User: How can a small helical binder cover a site that mixes exposed hydrophobic side chains, positive charges and a proline-rich loop? The target is a DUF5615 domain-containing protein.

Target sequence: MTTSTVRFLADESCDFAVVRALRAAGYDVLAVSEVTCRSDDSELIAQAAQEQRILLTEDKDFGWLVFVSRADSPGVILIRFPGNARKALAQTVRQLVQENGEALSGCFTVVQPGHIRITRKPSPENLNQPPL

Starting minibinder: HVDFKALFARFEKIKNLAIKAFAKKDVKKFFKAKKEMEEFRDEVRKLHREHPGQYEKQFSYLLGWIKYMMAPLEEAAEFMKEYAAEQAALANQ

Predicted structure:
């Protein structure tokens, strides 16, 4: 039986230790560094949206572009770890994902050492919110 | 009476101006659009205060969308400052 679970696309900028940690925790991570096909920014954006994959990236220009380019963005995790703090990076991202799960979908999330900011899509908690 | 359809249209217009300016690396237009969003947020907050207890769901929803957009706009603003500094440095070589 197939069940829905949060899935990821890690671009070439994403530290592979993050990919390994998420896969070890059982998450589906597609890593661009393991694929031989040519990809440009528009192809990666389309693939992430089509497969409903949250983008894992350290490239802030690309992360912003992916998030804002579609109203139905699957979400972005932008990693901002300096070299001297990178030992904690993989575990920090794994814990973030385990604690939040599908709630990260559609979010713009910035992960820094000791500081995580999640910007969540507004939810109409009550009925009759007009569509945009 | 508050016209939320017009307010949402204005939100979308400002958002799209910021996206277009970022894609073109147009620093001045980007910061102009960001400032317009900040001013629009303040205007919506003022409208909310002027209608106490009224339209609470609609104000919450609109202000929520503005907040949702402001966080990535702040990140994009840092990118645009870095871009502008980089271009200035190249021009001085």
């Amino acid at each position: 039986m197939t069940t829905s679970t949060v899935r990821f696309l890690a671009d070439e900028s994403c530290d592979f230790a993050v990919v390994r940690a998420l896969r070890a925790a059982g998450y589906d991570v597609l890593a661009v560094s393991e694929v031989t096909c040519r990809s440009d920014d528009s192809e990666l954006i389309a693939q992430a949206a089509q497969e409903q994959r949250i983008l894992l990236t350290e490239d802030k220009d690309f992360g912003w572009l992916v998030f804002v380019s579609r109203a139905d963005s699957p979400g972005v995790i932008l990693i901002r770890f300096p070299g001297n703090a990178r030992k904690a990076l993989a575990q920090t991202v794994r814990q973030l994902v385990q604690e939040n799960g599908e709630a990260l979908s559609g979010c713009f999330t910035v992960v820094q050492p000791g500081h995580i900011r999640i910007t969540r899509k507004p939810s109409p908690e009550n009925l009759n919110q007009p569509p945009l | 009476h508050v016209d939320f359809k017009a307010l949402f249209a204005r939100f979308e217009k400002i958002k799209n101006l910021a996206i277009k300016a970022f894609a073109k690396k147009d620093v001045k237009k980007f910061f102009k659009a960001k400032k317009e969003m900040e001013e629009f947020r303040d205007e919506v907050r003022k409208l909310h205060r002027e209608h106490p207890g009224q339209y609470e769901k609609q104000f919450s929803y609109l202000l929520g969308w503005i907040k949702y957009m402001m966080a990535p706009l702040e990140e994009a603003a840092e990118f645009m400052k870095e871009y502008a500094a980089e271009q200035a440095a190249l021009a001085n070589q």

Advisor: It has to bury nonpolar surface without leaving charges stranded from water or a partner. All structures and changes in binding here come from computation, not measurement.

User: Binder Tyr61 rests against target Pro124. What does Tyr61 to Ser do?

Advisor: The variant scores level with the starting design, which remains the reference, the best so far. Ser61 only grazes target Leu127, so the ring seems dispensable in this setting.

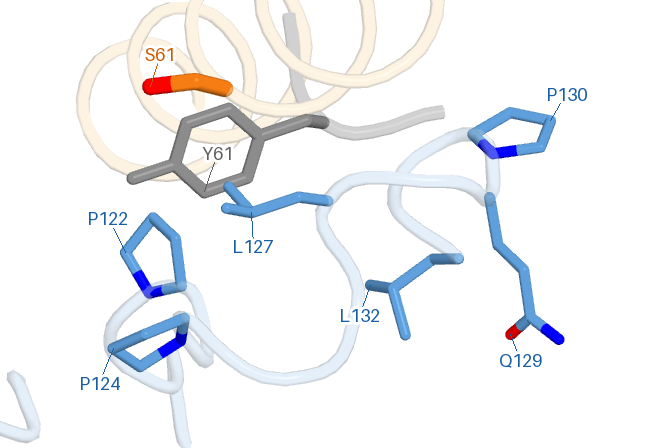
Tyr61 to Ser near target Pro124 and Leu127, with the old side chain gray, the new one orange and target residues blue. Dashes in these pictures mark polar contacts in a single prediction; some don't hold up in repeat predictions, and the text doesn't count them.

User: What about Gln54 to Lys, Ser60 to Ala and Tyr68 to Phe? Only Tyr68 has steady contacts, touching target Phe67 and Thr119 through Pro122 and hydrogen-bonding to the Gly106 backbone.

Advisor: Predicted binding is much stronger, and this becomes the reference. The binder shifts, and Phe68 reaches target Val68, Cys107 and Phe108, while binder Lys15 hydrogen-bonds to the backbone of target Ser69. Shedding the hydroxyl may let the ring settle into a nonpolar pocket. Lys54 and Ala60 make no steady contact, but the credit cannot be divided.

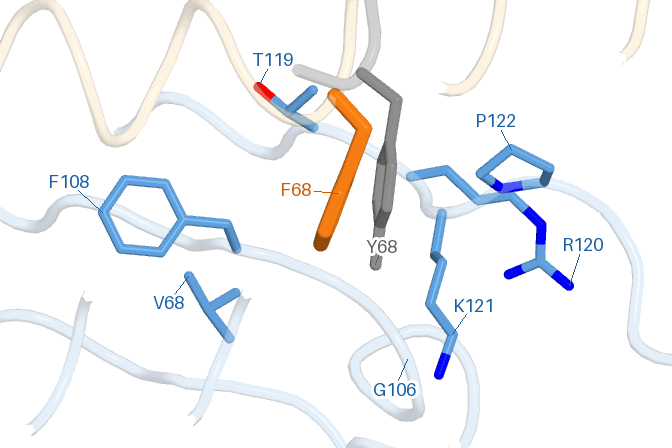
Tyr68 to Phe among target Val68, Gly106, Phe108 and Thr119.

User: Binder Met69 now touches target Ser69. How does Met69 to Tyr fare?

Advisor: It scores far below the reference. Tyr69 finds no stable partner, binder Lys15 loses target Ser69, and binder Ile19 loses target Leu65. A rigid ring probably cannot fit where flexible methionine does.

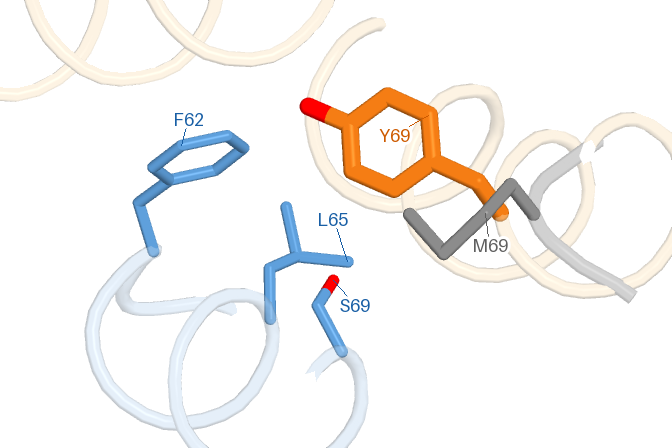
Met69 to Tyr beside target Phe62, Leu65 and Ser69.

User: And Phe8 to Trp, where the old ring meets target Leu132?

Advisor: The modelled interface improves, making this the new reference. Trp8 merely brushes target Asn128, and binder Phe68 loses target Cys107, so the contacts do not explain the gain.

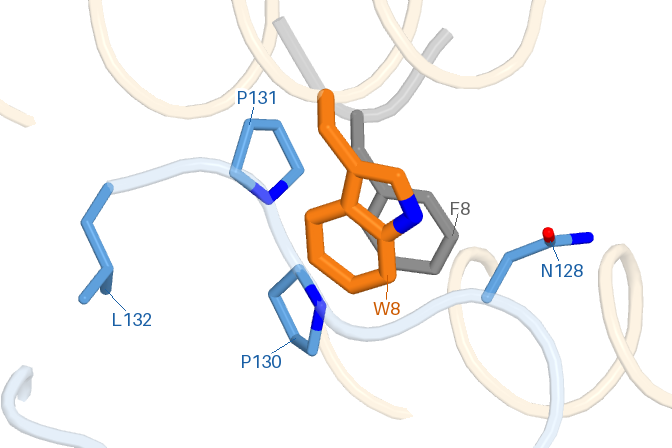
Phe8 to Trp near target Asn128 and Leu132.

User: Consider Phe11 to Tyr, Phe22 to Met and Tyr61 to Ser. Phe11 has no steady contact, Phe22 touches target Leu65, and Tyr61 lies along target Pro122 through Pro124.

Advisor: This variant is far inferior by the score. The binder moves, putting Met22 against target Asp61 and Trp64, and Ser61 against target Leu127. Ser61 alone was neutral earlier, so either the other replacements are responsible or Tyr61 matters more in the current reference.

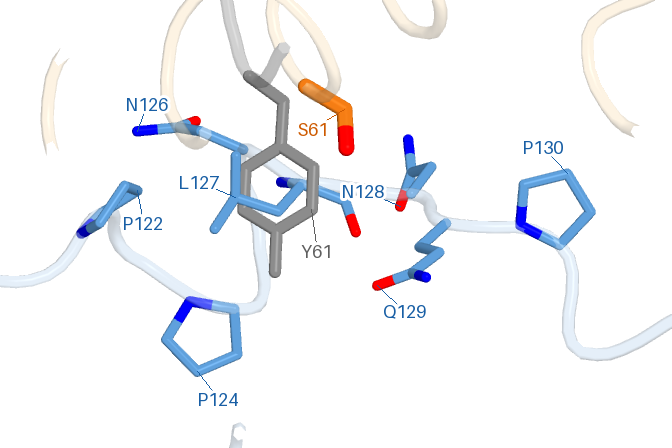
Tyr61 to Ser near target Pro122, Pro124 and Leu127.

User: Asp42, in the binder's second helix, has no steady target contact. What happens with Asp42 to Ala?

Advisor: Predicted binding is much weaker. Ala42 has no partner either, yet the first helix loses contacts with target Leu65 and Ser69. An indirect effect on the helical bundle is possible, but the contacts reveal no cause.

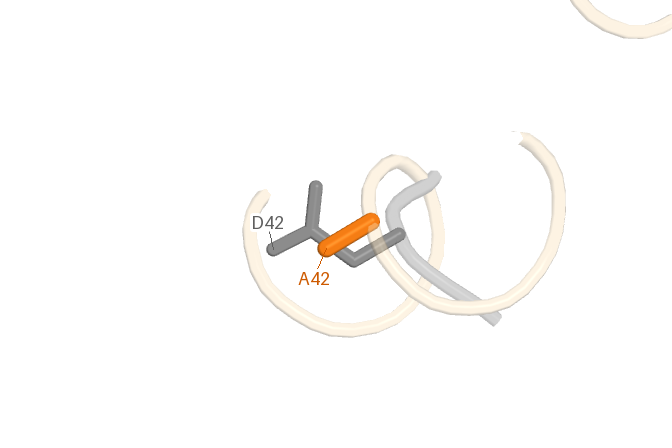
Asp42 to Ala, with no target residue close enough to draw.

User: What of Trp8 to Asp, Phe22 to Leu and Glu75 to Gly? Trp8 grazes target Asn128 and Phe22 meets target Leu65, while Glu75 forms salt bridges with target Arg80 and Arg117.

Advisor: The variant scores far lower, and no reliable binding arrangement emerges. Glycine removes the charge pairing and tends to destabilize helices, a plausible cause, though two aromatic rings disappear as well.

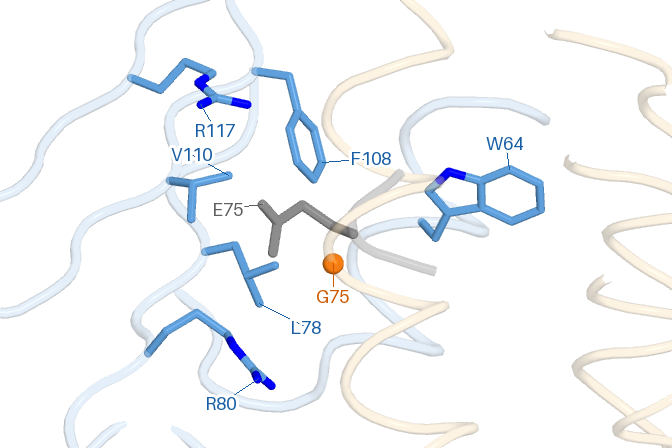
Glu75 to Gly facing target Arg80, Phe108 and Arg117.

User: How about Ala23 to Ile, Glu78 to Ala and Phe79 to Glu? Ala23 lacks a steady partner, Glu78 skims target Arg80, and Phe79 nestles against target Lys60, Trp64, Leu78 and Arg80.

Advisor: The modelled interface deteriorates sharply, leaving the binder's placement uncertain. Despite the positive charges nearby, glutamate may be a poor substitute for a ring covering hydrophobic surface, though its effect is not isolated.

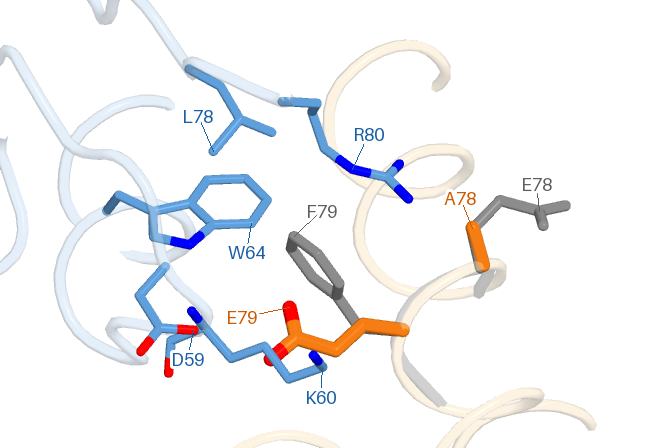
Phe79 to Glu and Glu78 to Ala, laid onto the reference pose near target Lys60, Trp64 and Arg80.

User: Take Phe22 to Ser, Tyr61 to Val and Trp65 to Met. On the target, Phe22 touches Leu65, Tyr61 touches Pro122 through Pro124, and Trp65 touches Ala71, Lys121 and Pro122.

Advisor: Together they score far below the reference, with no dependable pose. Aromatic faces pack well against proline and leucine, so removing these rings probably strips away too much support.

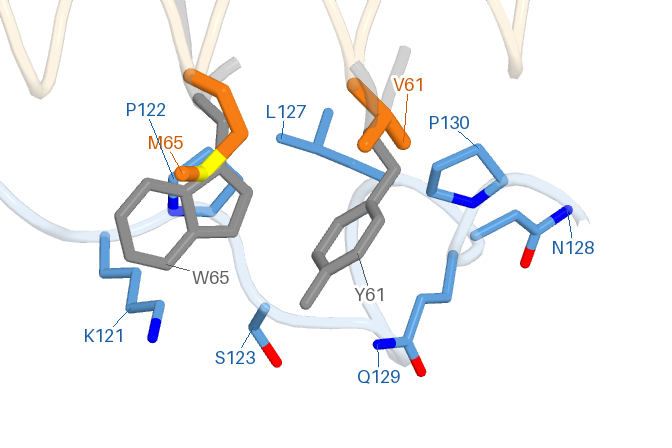
Tyr61 to Val and Trp65 to Met along target Lys121, Pro122 and Ser123.

User: What comes of Gln58 to Arg, Phe68 to Asn and Glu78 to Lys? Gln58 meets target Asn128, Phe68 fills the pocket around target Val68 and Phe108, and Glu78 skims target Arg80.

Advisor: Predicted binding is far weaker. In a shifted pose, Asn68 keeps only target Lys121, and Arg58 and Lys78 make no lasting contact. A small amide probably underfills the pocket, and added positive charge may suit this basic site poorly.

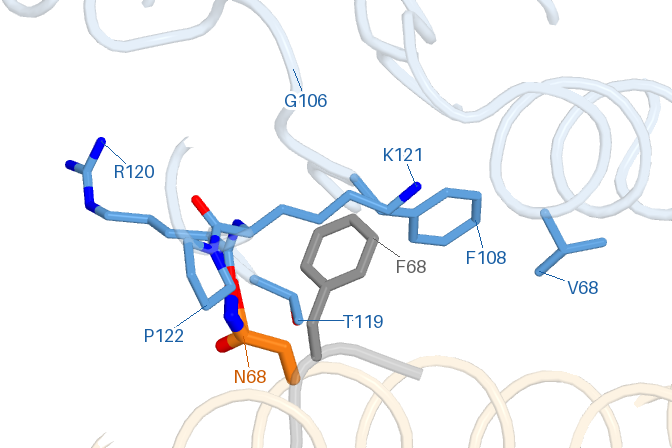
Phe68 to Asn among target Val68, Phe108 and Lys121.

User: And Lys15 to Tyr, Ile19 to Leu and Phe79 to Tyr? On the target, Lys15 bonds to Ser69, Ile19 touches Leu65 and Val66, and Phe79 spans Lys60, Trp64, Leu78 and Arg80.

Advisor: By the score, this is markedly inferior. Tyr15 hydrogen-bonds to the backbone of target Leu65 and Leu19 adds target Phe62, but Tyr79 retains only target Lys60. Its hydroxyl may hinder burial of the ring, although any of these replacements could contribute.

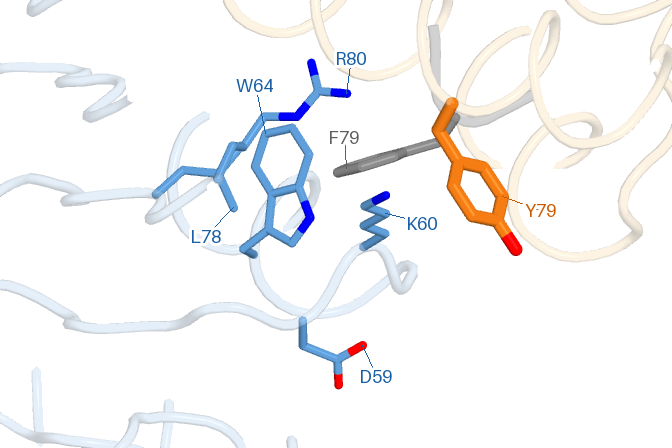
Phe79 to Tyr beside target Lys60, Trp64 and Leu78.

User: What does Trp65 to Phe do alone, given that the indole touches target Ala71, Lys121 and Pro122?

Advisor: It scores far below the reference, and the binder cannot be placed with confidence. Being aromatic is apparently not enough here; the indole's broader surface probably matters.

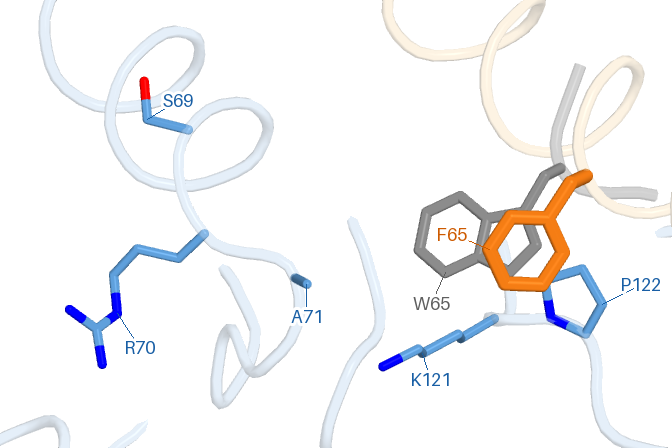
Trp65 to Phe near target Ala71, Lys121 and Pro122.

User: How do Lys15 to Gln, Phe22 to Ile and Pro72 to Phe fare? Lys15 and Phe22 touch target Ser69 and Leu65 respectively, and Pro72 sits against target Val68 and Phe108.

Advisor: The modelled interface deteriorates greatly. Phe72 adds target Trp64, but Gln15 lacks the backbone hydrogen bond and Ile22 has no steady partner. The bulky ring may prop the surfaces apart, or the first helix's losses may dominate.

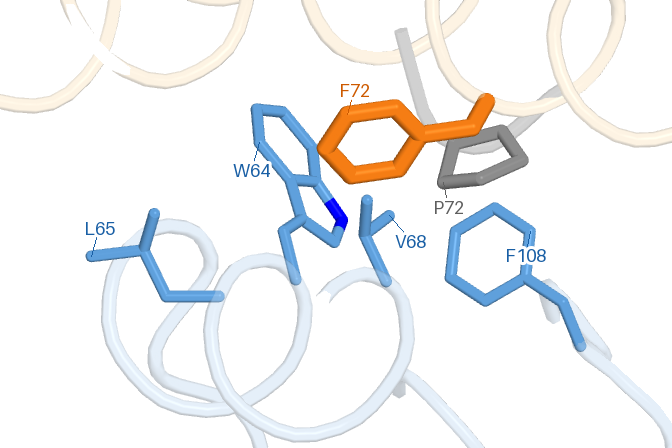
Pro72 to Phe facing target Trp64, Val68 and Phe108.

User: Consider Ala71 to Thr, Glu75 to Asp and Phe79 to Val. Binder Ala71 touches target Phe108 and Thr119, Glu75 pairs with target Arg80 and Arg117, and Phe79 covers target Trp64 and Leu78.

Advisor: Predicted binding is much weaker, with no trustworthy pose. Aspartate keeps the charge but may fall short of the arginines, while threonine and valine branch near the backbone, which helices tend to disfavor.

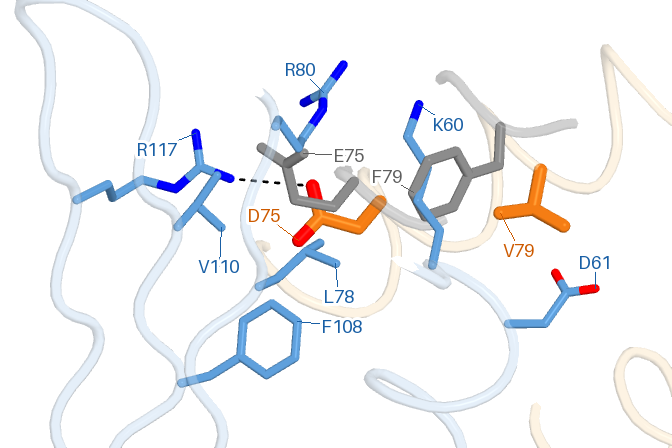
Glu75 to Asp and Phe79 to Val near target Leu78, Arg80 and Arg117.

User: What about Tyr61 to Leu, Gly64 to Leu and Phe68 to Tyr? Tyr61 lines target Pro122 through Pro124, Gly64 grazes that Pro122, and Phe68 occupies its pocket.

Advisor: The variant scores far below the reference. The binder repositions, with Leu61 on target Leu127, Leu64 on target Pro122, and Tyr68 retaining only target Arg120 and Pro122. This fits a pocket that disfavors the hydroxyl, though bulk at Leu64 could also displace the helix.

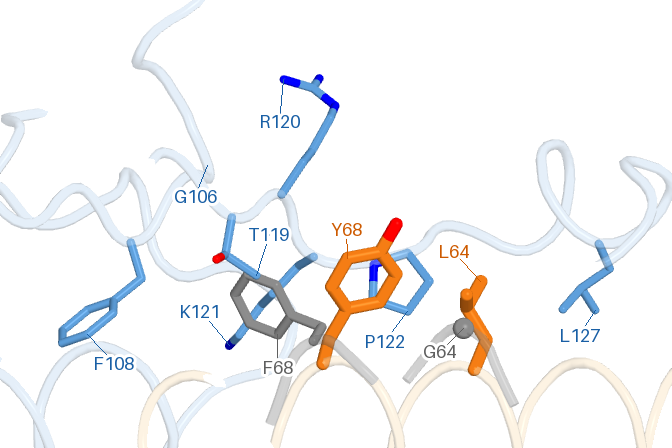
Phe68 to Tyr and Gly64 to Leu near target Phe108, Arg120 and Pro122.

User: Binder Arg45, in the second helix, has no steady target contact. What does Arg45 to Glu do?

Advisor: Predicted binding is essentially unchanged, and the reference stays. Glu45 also lacks a target partner, which may be why the charge reversal is tolerated.

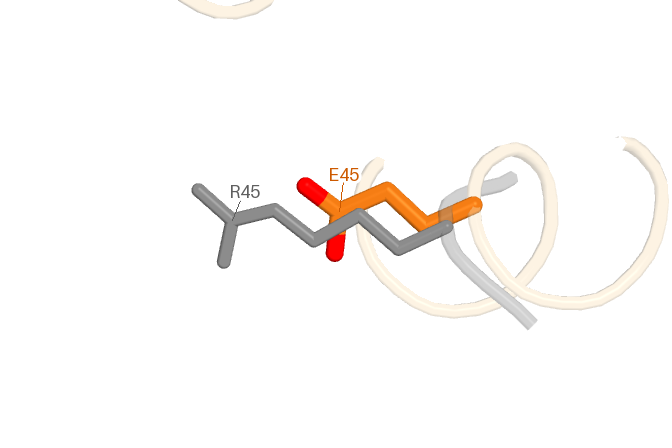
Arg45 to Glu, with no target residue near enough to show.

User: And Lys15 to Thr, Phe68 to Met and Glu82 to Lys? Lys15 bonds to target Ser69, Phe68 sits by target Phe108, and Glu82 forms salt bridges with target Lys60 and Arg80.

Advisor: It is far inferior by the score, and its docking is uncertain. Lys82 would likely repel the glutamate's former partners, and losing the pocket ring and lysine's reach at position 15 may add to the cost.

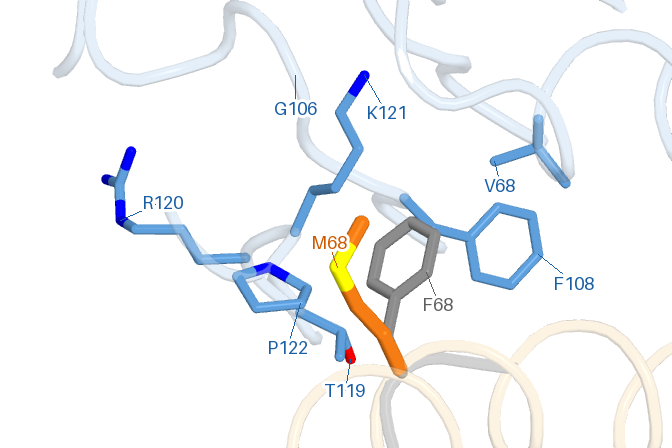
Phe68 to Met among target Val68, Phe108 and Thr119.

User: Which design is best overall?

Advisor: The one carrying Phe8 to Trp, Gln54 to Lys, Ser60 to Ala and Tyr68 to Phe. It scores far above the start, with a confidently predicted interface.

Final sequence: HVDFKALWARFEKIKNLAIKAFAKKDVKKFFKAKKEMEEFRDEVRKLHREHPGKYEKQFAYLLGWIKFMMAPLEEAAEFMKEYAAEQAALANQ

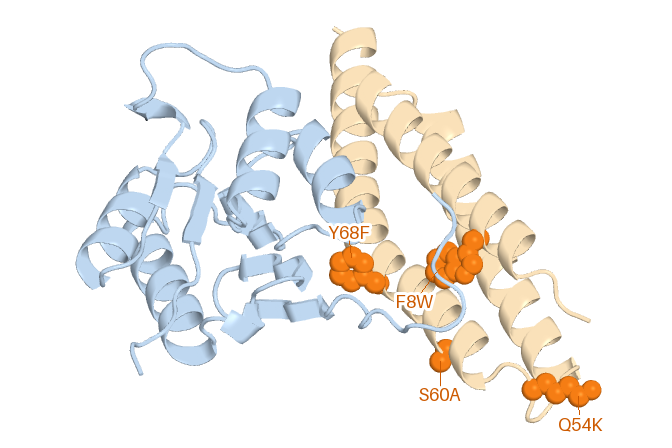
The final complex, with the target pale blue, the binder pale orange and side chains that differ from the start as orange spheres.

User: What does this target want from a binder?

Advisor: The predictions favor a third helix that combines hydrophobic packing with acidic side chains. Binder Phe68 fills the pocket by target Phe108, Trp65 and Tyr61 line the proline-rich loop, and Phe79 covers target Trp64 and Leu78. Compact binder Ala71 and Pro72 and flexible Met69 fit between them, while Glu75 and Glu82 complement target Lys60, Arg80 and Arg117. From the first helix, Lys15 supplies a hydrogen bond, and nonpolar Ile19 and Phe22 cover target Leu65. Trp8 is favored for unclear reasons.

Single replacements argue against shrinking binder Trp65 to Phe, enlarging Met69 to Tyr, or assuming that a noncontacting residue such as Asp42 is free to change. Combined replacements suggest, less firmly, avoiding polar groups at binder positions 68 and 79, and avoiding shortened or reversed charges at 75 and 82.